Biochemist: The surface this nanobody covers is mainly a helical stretch, mixing aromatic and charged side chains, on a GIY-YIG domain-containing protein from the Patescibacteria group.

The target sequence is: MFYIYILKSKKDNNLYIGSTNNLKRRFFEHNEGGVYSTKDRRPLVLIYYEAYKSESDARHREHNLKLRSKALAQLRKRIVDSLNFNPPSRKS

The starting nanobody is: QVQLVESGGGLVQAGGSLRLSCAASGSTLSKYFVGWYRQAPGKQRDFLAVITDDGSTSYADSVKGRFTISRDNAKNTAYLQMNSLKVEDTAVYYCAAFTFERILYRYWGQGTQVTVSS

Modelled complex:
């Protein structure tokens, strides 16, 4: 399976959209500082993902969400509670 | 609640090898990511390697090709095989367990000292 995913930065409250063939590993890598574009935006929370059988379908969806305001705007209407999710950084 | 105990640390000559173990109790390790970290005196704790609950791995650039993470779910234990050790690998080594769902919440072991002499 191929995934597109949306992370929310707890530091800046902005989104990050990406794609991967391994969601668990990639989400870990983002939060350990292994991804240049997000290393200074940690911690990151996974708020949404989609799974595709086809890599090309996943990449097409990622492209549309990044570059087409209507695609992202429609998605944001569907995931309002997820967009506002703010888990604590660490349980004591 | 999972509890972790590291072992296998010690004194080793540069160029040598060492295998660390991270034994878990209180829960089955197979449902957890396991990470290895190290901390030298006065420095921040550094990420070394992770194995996901589905067996995928990722390594820090500083150890890629020299260190190998693995797990044995039957023994409820994870391992770090360290080859071609250097003096700069001297540190306290920690394992951590966490889940995908709670990736920011880590259970830590007490650490094991690794000292590499020239």
């Amino acid at each position: 399976m191929f995934y597109i995913y949306i992370l929310k930065s707890k530091k800046d409250n902005n989104l990050y959209i990406g794609s991967t063939n391994n969601l668990k590993r990639r989400f870990f890598e983002h939060n350990e500082g292994g991804v240049y574009s997000t290393k200074d935006r940690r911690p990151l929370v996974l708020i949404y993902y989609e799974a595709y059988k086809s890599e090309s379908d996943a990449r097409h969806r990622e492209h549309n969400l990044k570059l087409r305001s209507k695609a992202l705007a429609q998605l944001r209407k569907r995931i309002v509670d997820s967009l506002n999710f703010n888990p604590p950084s660490r349980k004591s | 609640q999972v509890q972790l105990v590291e072992s296998g640390g010690g004194l080793v000559q540069a160029g040598g090898s060492l295998r660390l173990s991270c034994a878990a109790s209180g829960s089955t390790l197979s449902k957890y990511f396991v990470g290895w970290y190290r901390q030298a005196p006065g420095k921040q704790r550094d990420f070394l390697a992770v194995i996901t609950d589905d067996g995928s791995t990722s390594y820090a650039d500083s150890v890629k090709g020299r260190f190998t993470i693995s797990r044995d779910n039957a023994k409820n234990t994870a391992y770090l095989q360290m080859n071609s050790l250097k003096v700069e690998d001297t540190a306290v080594y920690y394992c951590a367990a966490f889940t995908f769902e709670r990736i920011l919440y880590r259970y830590w072991g007490q650490g094991t000292q690794v000292t590499v002499s020239s």

Structural biologist: All structures and binding effects here are computed, not measured. Numbering runs sequentially along each chain, without an antibody scheme, and every mutation is in the binder.

Biochemist: The first round is I103P. Ile103, in CDR3, rests against the target's Phe27 and Phe28. Would proline likely compromise the hold?

Structural biologist: Yes, severely, and the prediction finds no reliable binding arrangement. Proline probably covers those rings poorly and may distort the loop.

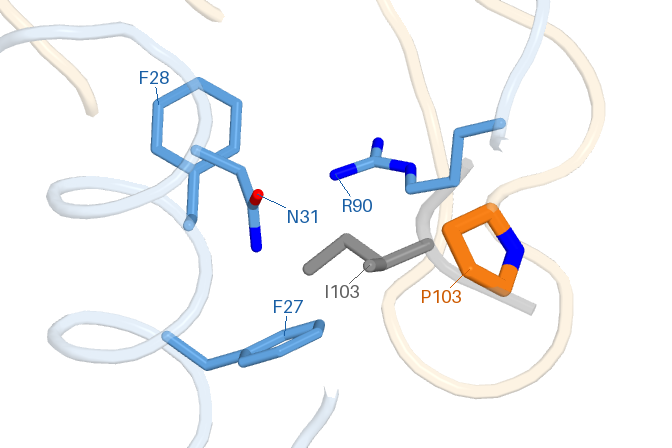
I103P near the target's Phe27 and Phe28, with the old side chain gray, the new one orange and target residues blue. Dashes in these pictures mark polar contacts in a single prediction; a bond that most other predictions lack is treated as absent in the text.

Biochemist: Phe100, also in CDR3, contacts the target's Leu23, Lys24, Phe27 and Leu46. Does F100Y strengthen or weaken the complex?

Structural biologist: It is predicted to weaken it greatly, leaving no trustworthy pose. In this starting arrangement, the largely nonpolar surroundings may not accommodate a hydroxyl.

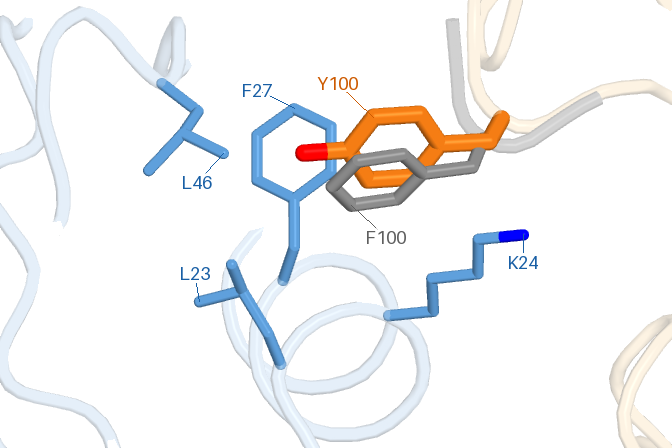
F100Y with the target's Leu23, Lys24, Phe27 and Leu46.

Biochemist: Phe33, in CDR1, lies against the target's Lys24 and Phe28. Does the F33E variant still hold on as well?

Structural biologist: No, its predicted hold is far poorer, and its placement is uncertain. Glutamate could pair with lysine, but that apparently cannot replace a ring against Phe28.

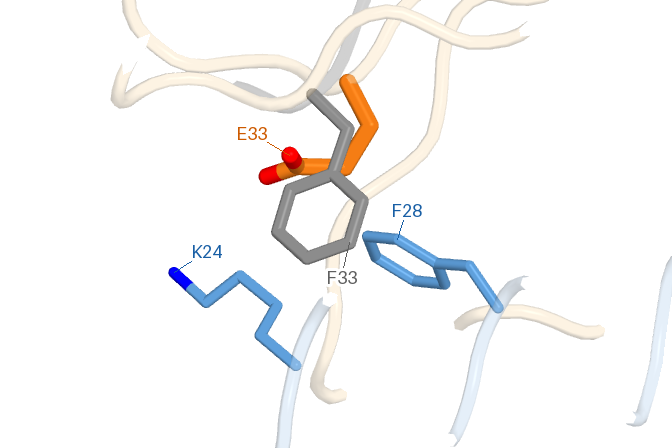
F33E with the target's Lys24 and Phe28.

Biochemist: Ser58, in CDR2, touches the target's Arg25 and Glu29, hydrogen-bonding to the latter. Would S58R lose grip?

Structural biologist: Yes, the modelled grip loosens drastically, and no convincing pose emerges. Arginine is probably too bulky here, and its charge may also repel Arg25.

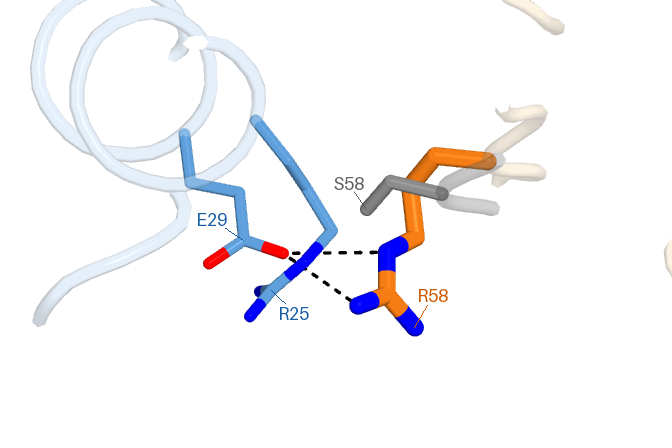
S58R with the target's Arg25 and Glu29.

Biochemist: Asp54, in CDR2, only grazes the target's Asn22 and Lys24. Does D54A reduce affinity?

Structural biologist: Yes, predicted affinity falls. Alanine makes no lasting contact, and the binder's Thr52 loses touch with Lys24. The aspartate may help position the loop or attract that lysine.

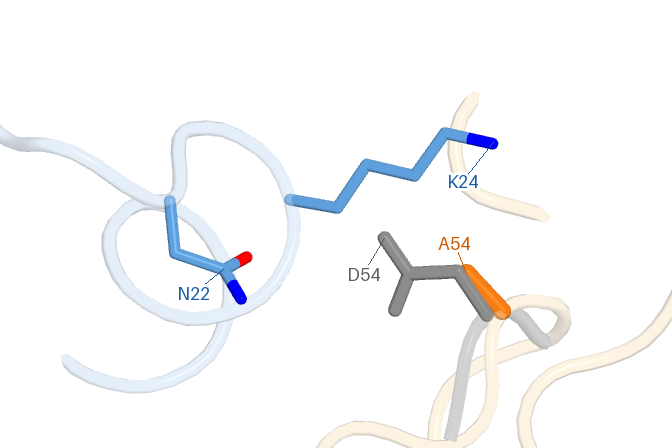
D54A with the target's Asn22 and Lys24.

Biochemist: Next come F98G and Y105E together in CDR3. Phe98 meets the target's Phe28, and Tyr105 its Arg90. Can this variant out-bind the starting design?

Structural biologist: No, it is predicted to fall far short, without a dependable pose. Losing aromatic surface is a plausible cause, but this round cannot divide the blame.

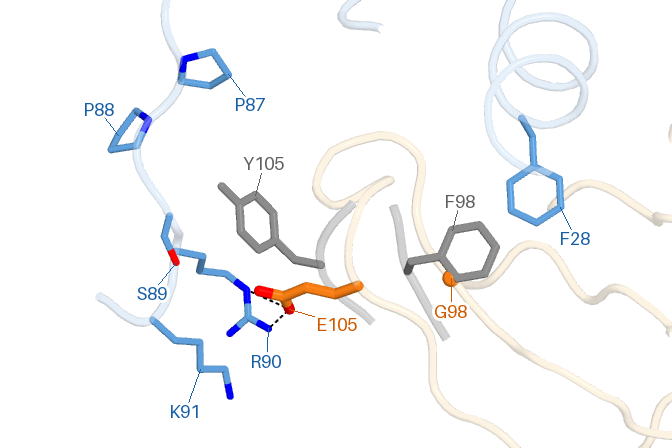
F98G and Y105E with the target's Phe28 and Pro87 through Lys91.

Biochemist: Now F33W with L104R. Phe33 contacts the target's Lys24 and Phe28, and Leu104, in CDR3, its Asn31 and Pro43. Would the pair likely compromise the hold?

Structural biologist: Unlikely; the modelled hold tightens, making this the current lead. The pose shifts, with Trp33 spanning the target's Lys24, Arg25 and Phe28, and Arg104 reaching its Lys91. The binder's Phe47 gains the target's Gly34 and Ser58 hydrogen-bonds to Arg25, though the binder's Thr52 and Asp53 no longer nestle against Lys24. The broader ring may help, but neither mutation is tested alone.

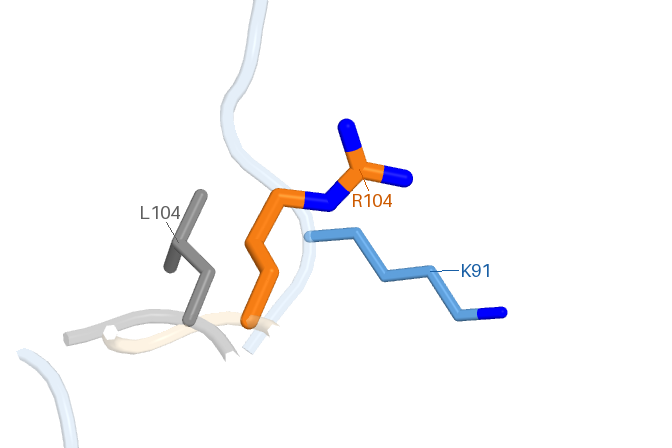
L104R near the target's Lys91, with the old binder superimposed on the new pose.

Biochemist: Thr57, in CDR2, just brushes the target's Arg25. Does T57P strengthen or weaken the complex?

Structural biologist: It strengthens the predicted complex and is carried forward. The backbone of Pro57 accepts a hydrogen bond from Arg25, while the binder's Ser58 loses its own bond to that arginine. A small rearrangement of the backbone may explain the gain.

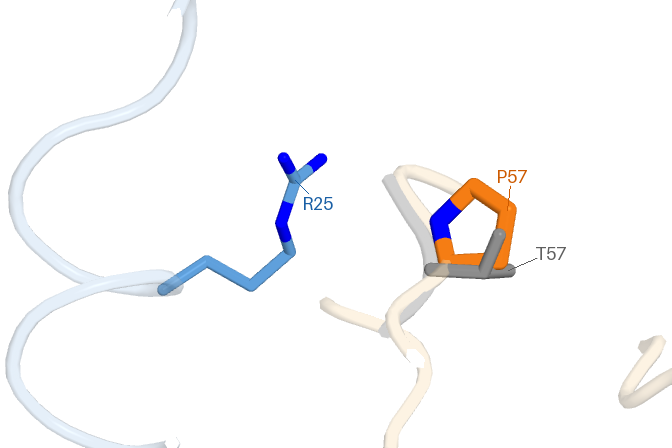
T57P with the target's Arg25.

Biochemist: Consider S58P with I103L. Ser58 touches the target's Arg25 and hydrogen-bonds to its Glu29, while Ile103 contacts its Phe28. Does this variant hold on as well as the current lead?

Structural biologist: No, much less well in the prediction. Leu103 keeps Phe28, and Pro58 touches Arg25 and Glu29, but the hydrogen bond is gone and the binder's Trp33 loses Arg25. I suspect the proline, although the mutations are not separated.

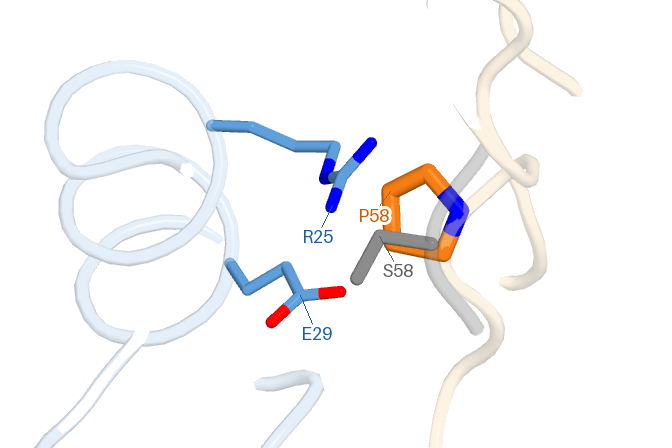
S58P with the target's Arg25 and Glu29.

Biochemist: Arg102, in CDR3, has no persistent contact with the target. Would R102N lose grip?

Structural biologist: No, the predicted grip stays about the same, and the current lead stands. Asparagine also stays clear of the target, probably explaining the indifference.

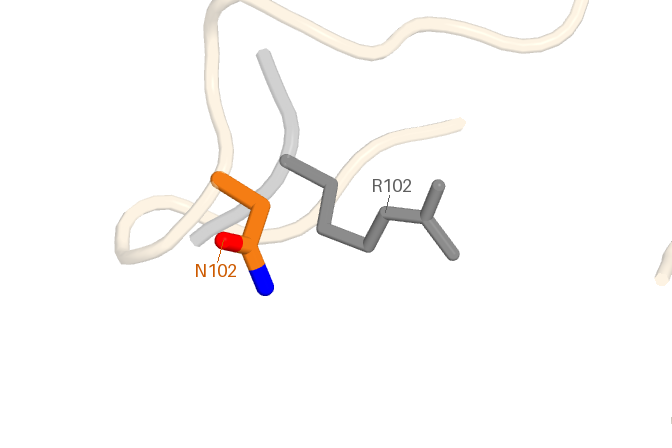
R102N, with no target residue close enough to be drawn.

Biochemist: Tyr59, in CDR2, makes only glancing contact with the target's Glu29. Does Y59P reduce affinity?

Structural biologist: No, it raises predicted affinity and joins the current lead. Pro59 makes no lasting contact itself, so the benefit looks indirect. The binder's Tyr37 settles against the target's Glu32 and Val50 against Arg25, while the binder's Asp61 is no longer near the like-charged Glu29.

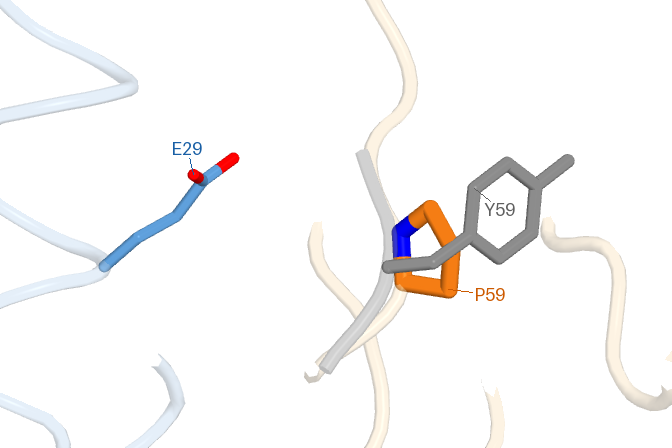
Y59P with the target's Glu29.

Biochemist: Next is V50K with F100Y. Val50, in CDR2, lies against the target's Arg25 and Phe28, and Phe100 now touches only its Lys24. Can this pair out-bind the current lead?

Structural biologist: No, it falls far short in the prediction, with no credible pose. Lysine would put positive charge beside Arg25 and crowd Phe28, though this round alone cannot clear the tyrosine.

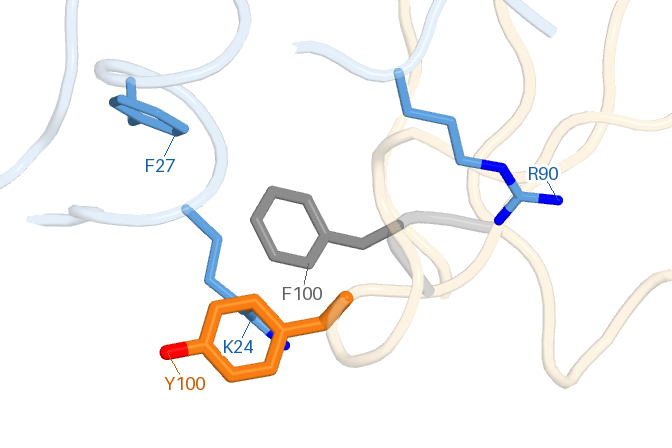
F100Y with the target's Lys24, Phe27 and Arg90.

Biochemist: What about W33Q with S58K? Trp33 covers the target's Lys24, Arg25 and Phe28, and Ser58 sits by its Arg25, bonded to Glu29. Would these likely compromise the hold?

Structural biologist: Yes, the modelled hold weakens. Gln33 makes no sustained contact, and Lys58 touches Glu29 but brings like charge close to Arg25. Either could hurt, and a new salt bridge from the binder's Glu101 to the target's Lys24 does not compensate.

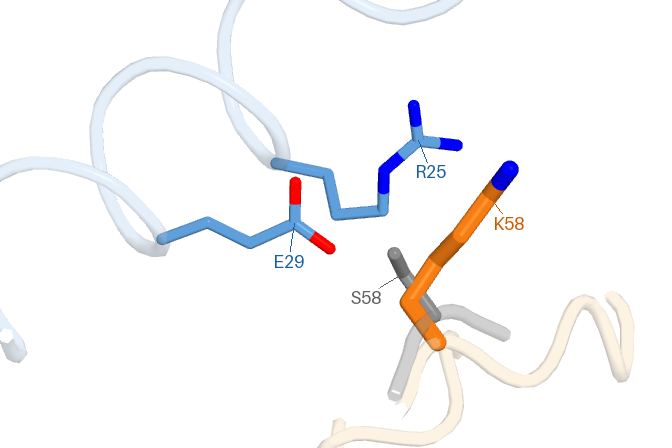
S58K with the target's Arg25 and Glu29.

Biochemist: Phe98 still meets the target's Phe28. Does F98G alone strengthen or weaken the complex?

Structural biologist: It weakens the predicted complex. Glycine has no side chain to reach Phe28, suggesting that the ring contributes, though added loop flexibility could also matter.

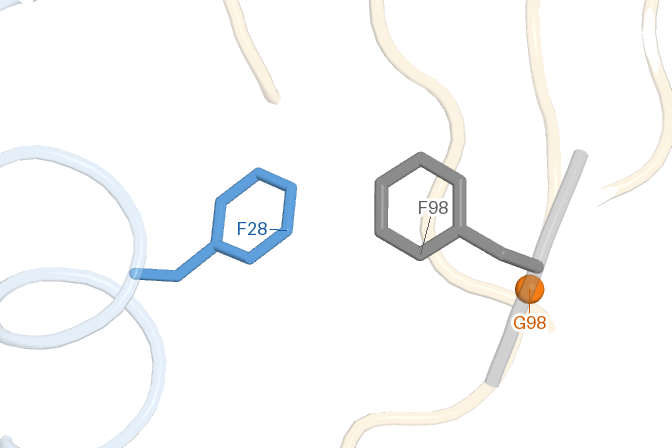
F98G with the target's Phe28.

Biochemist: Pro57 by now only skims the target's Arg25. Does the P57E variant still hold on as well?

Structural biologist: Yes, about as well in the prediction, so proline stays. Glutamate likewise skims Arg25 without forming a salt bridge. Proline seems dispensable at this stage, and the contacts don't explain why.

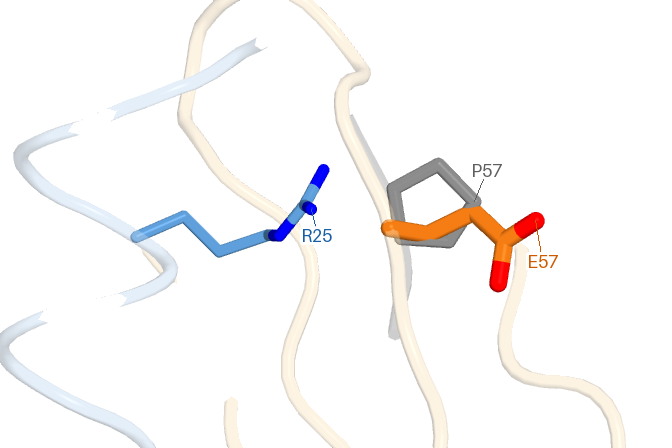
P57E with the target's Arg25.

Biochemist: Phe100 rests against the target's Lys24. If F100Y alone were made on the current lead, would it lose grip?

Structural biologist: No, the predicted grip is essentially unchanged, and phenylalanine is retained. Tyrosine keeps the Lys24 contact. Unlike at the start, this position no longer touches the target's Leu23, Phe27 or Leu46, which probably leaves room for the hydroxyl. That also points to V50K as the trouble in their earlier pairing.

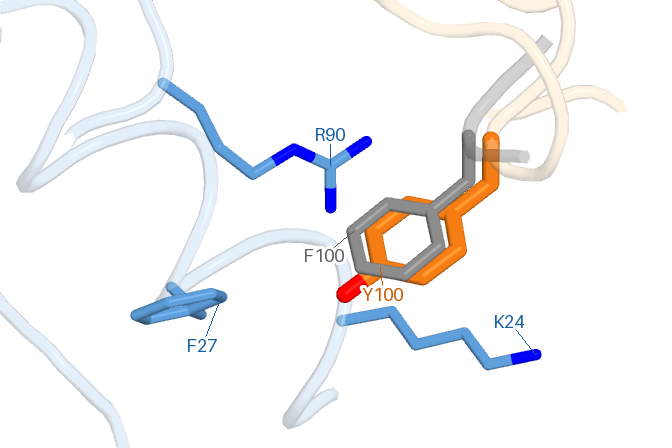
F100Y with the target's Lys24, Phe27 and Arg90.

Biochemist: Take S56N with S58Y, both in CDR2. Ser56 hydrogen-bonds to the target's Asn22 and Arg25, and Ser58 to its Glu29. Does the pair reduce affinity?

Structural biologist: Yes, computed affinity drops. Asn56 has no stable contact, Tyr58 touches Arg25 and Glu29 without the hydrogen bond, and the binder's Val50 and Thr52 lose Arg25. The bulky ring may push the loop away, but its effect is not isolated.

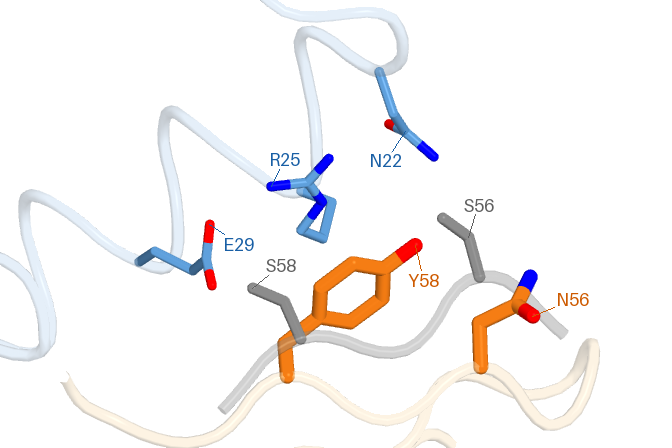
S56N and S58Y with the target's Asn22, Arg25 and Glu29.

Biochemist: Then T52P with S58D. Both Thr52, in CDR2, and Ser58 touch the target's Arg25, and the serine bonds to its Glu29. Can this variant out-bind the current lead?

Structural biologist: No, it is predicted to fall short. Pro52 keeps Arg25, and Asp58 gains a salt bridge to the target's Arg26 but sits near the negative Glu29. That repulsion, or proline reshaping the loop, may outweigh the gain.

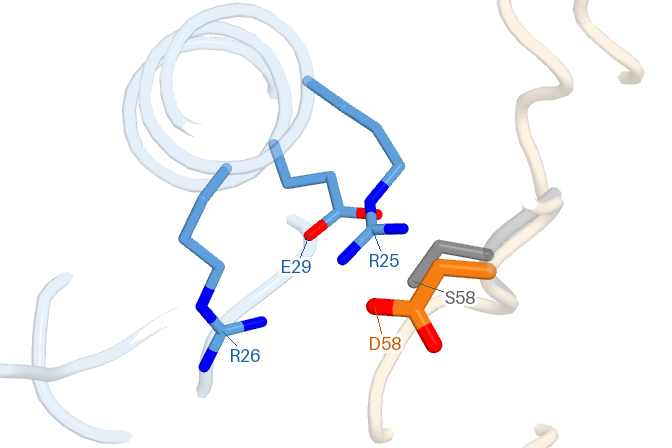
S58D with the target's Arg25, Arg26 and Glu29.

Biochemist: Ser56 hydrogen-bonds to the target's Asn22 and Arg25. Would S56K likely compromise the hold?

Structural biologist: Unlikely; the modelled hold stays about the same, and the current lead is kept. Lysine only grazes those residues, so the serine's hydrogen bonds appear expendable. That makes S58Y the likelier culprit in the round with S56N.

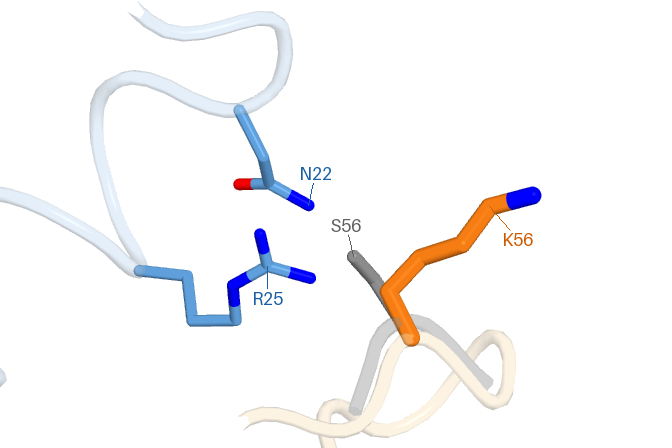
S56K with the target's Asn22 and Arg25.

Biochemist: Which design is best overall?

Structural biologist: The one carrying F33W, T57P, Y59P and L104R. It is predicted to bind far better than the start, with a confidently modelled interface.

Its sequence is: QVQLVESGGGLVQAGGSLRLSCAASGSTLSKYWVGWYRQAPGKQRDFLAVITDDGSPSPADSVKGRFTISRDNAKNTAYLQMNSLKVEDTAVYYCAAFTFERIRYRYWGQGTQVTVSS

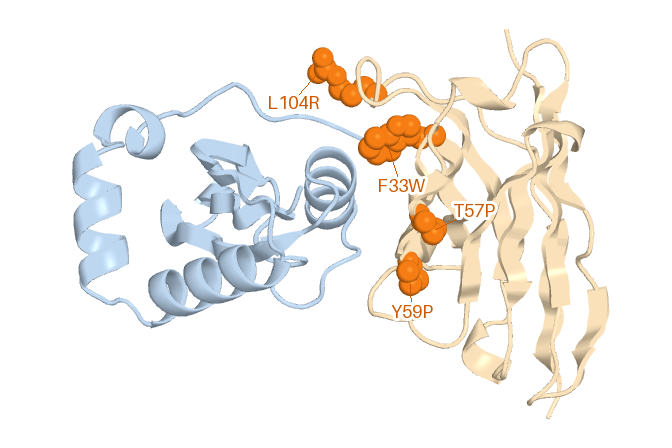
The whole final complex, with the target pale blue, the binder pale orange and side chains that differ from the start as orange spheres.

Biochemist: So what does this target want from a binder?

Structural biologist: The predictions favor nonpolar cover over the target's Phe28, supplied by the binder's Trp33, Phe47, Val50, Phe98 and Ile103. That suggests a large aromatic at position 33, a ring at 98 and uncharged aliphatic side chains at 50 and 103.

Around that patch, the binder's small, neutral Ser58 fits beside the target's Arg25 and hydrogen-bonds to Glu29. Every variant replacing it fares worse, though only arginine is tested alone. The binder's Tyr37 and Arg106 offer the target's Glu32 a hydrogen bond and a salt bridge, and framework residues 60 to 62 meet the target's loop from Gly34 to Tyr36, but no round mutates these.

Proline is favored at binder position 59, while 56, 57 and 102 tolerate the polar replacements tried, and 100 accepts tyrosine only in the later pose. The predictions argue against removing Asp54 from the starting design, putting proline at 103, placing bulk or charge at 58, and trading the nonpolar cover over Phe28 for glycine or polar side chains.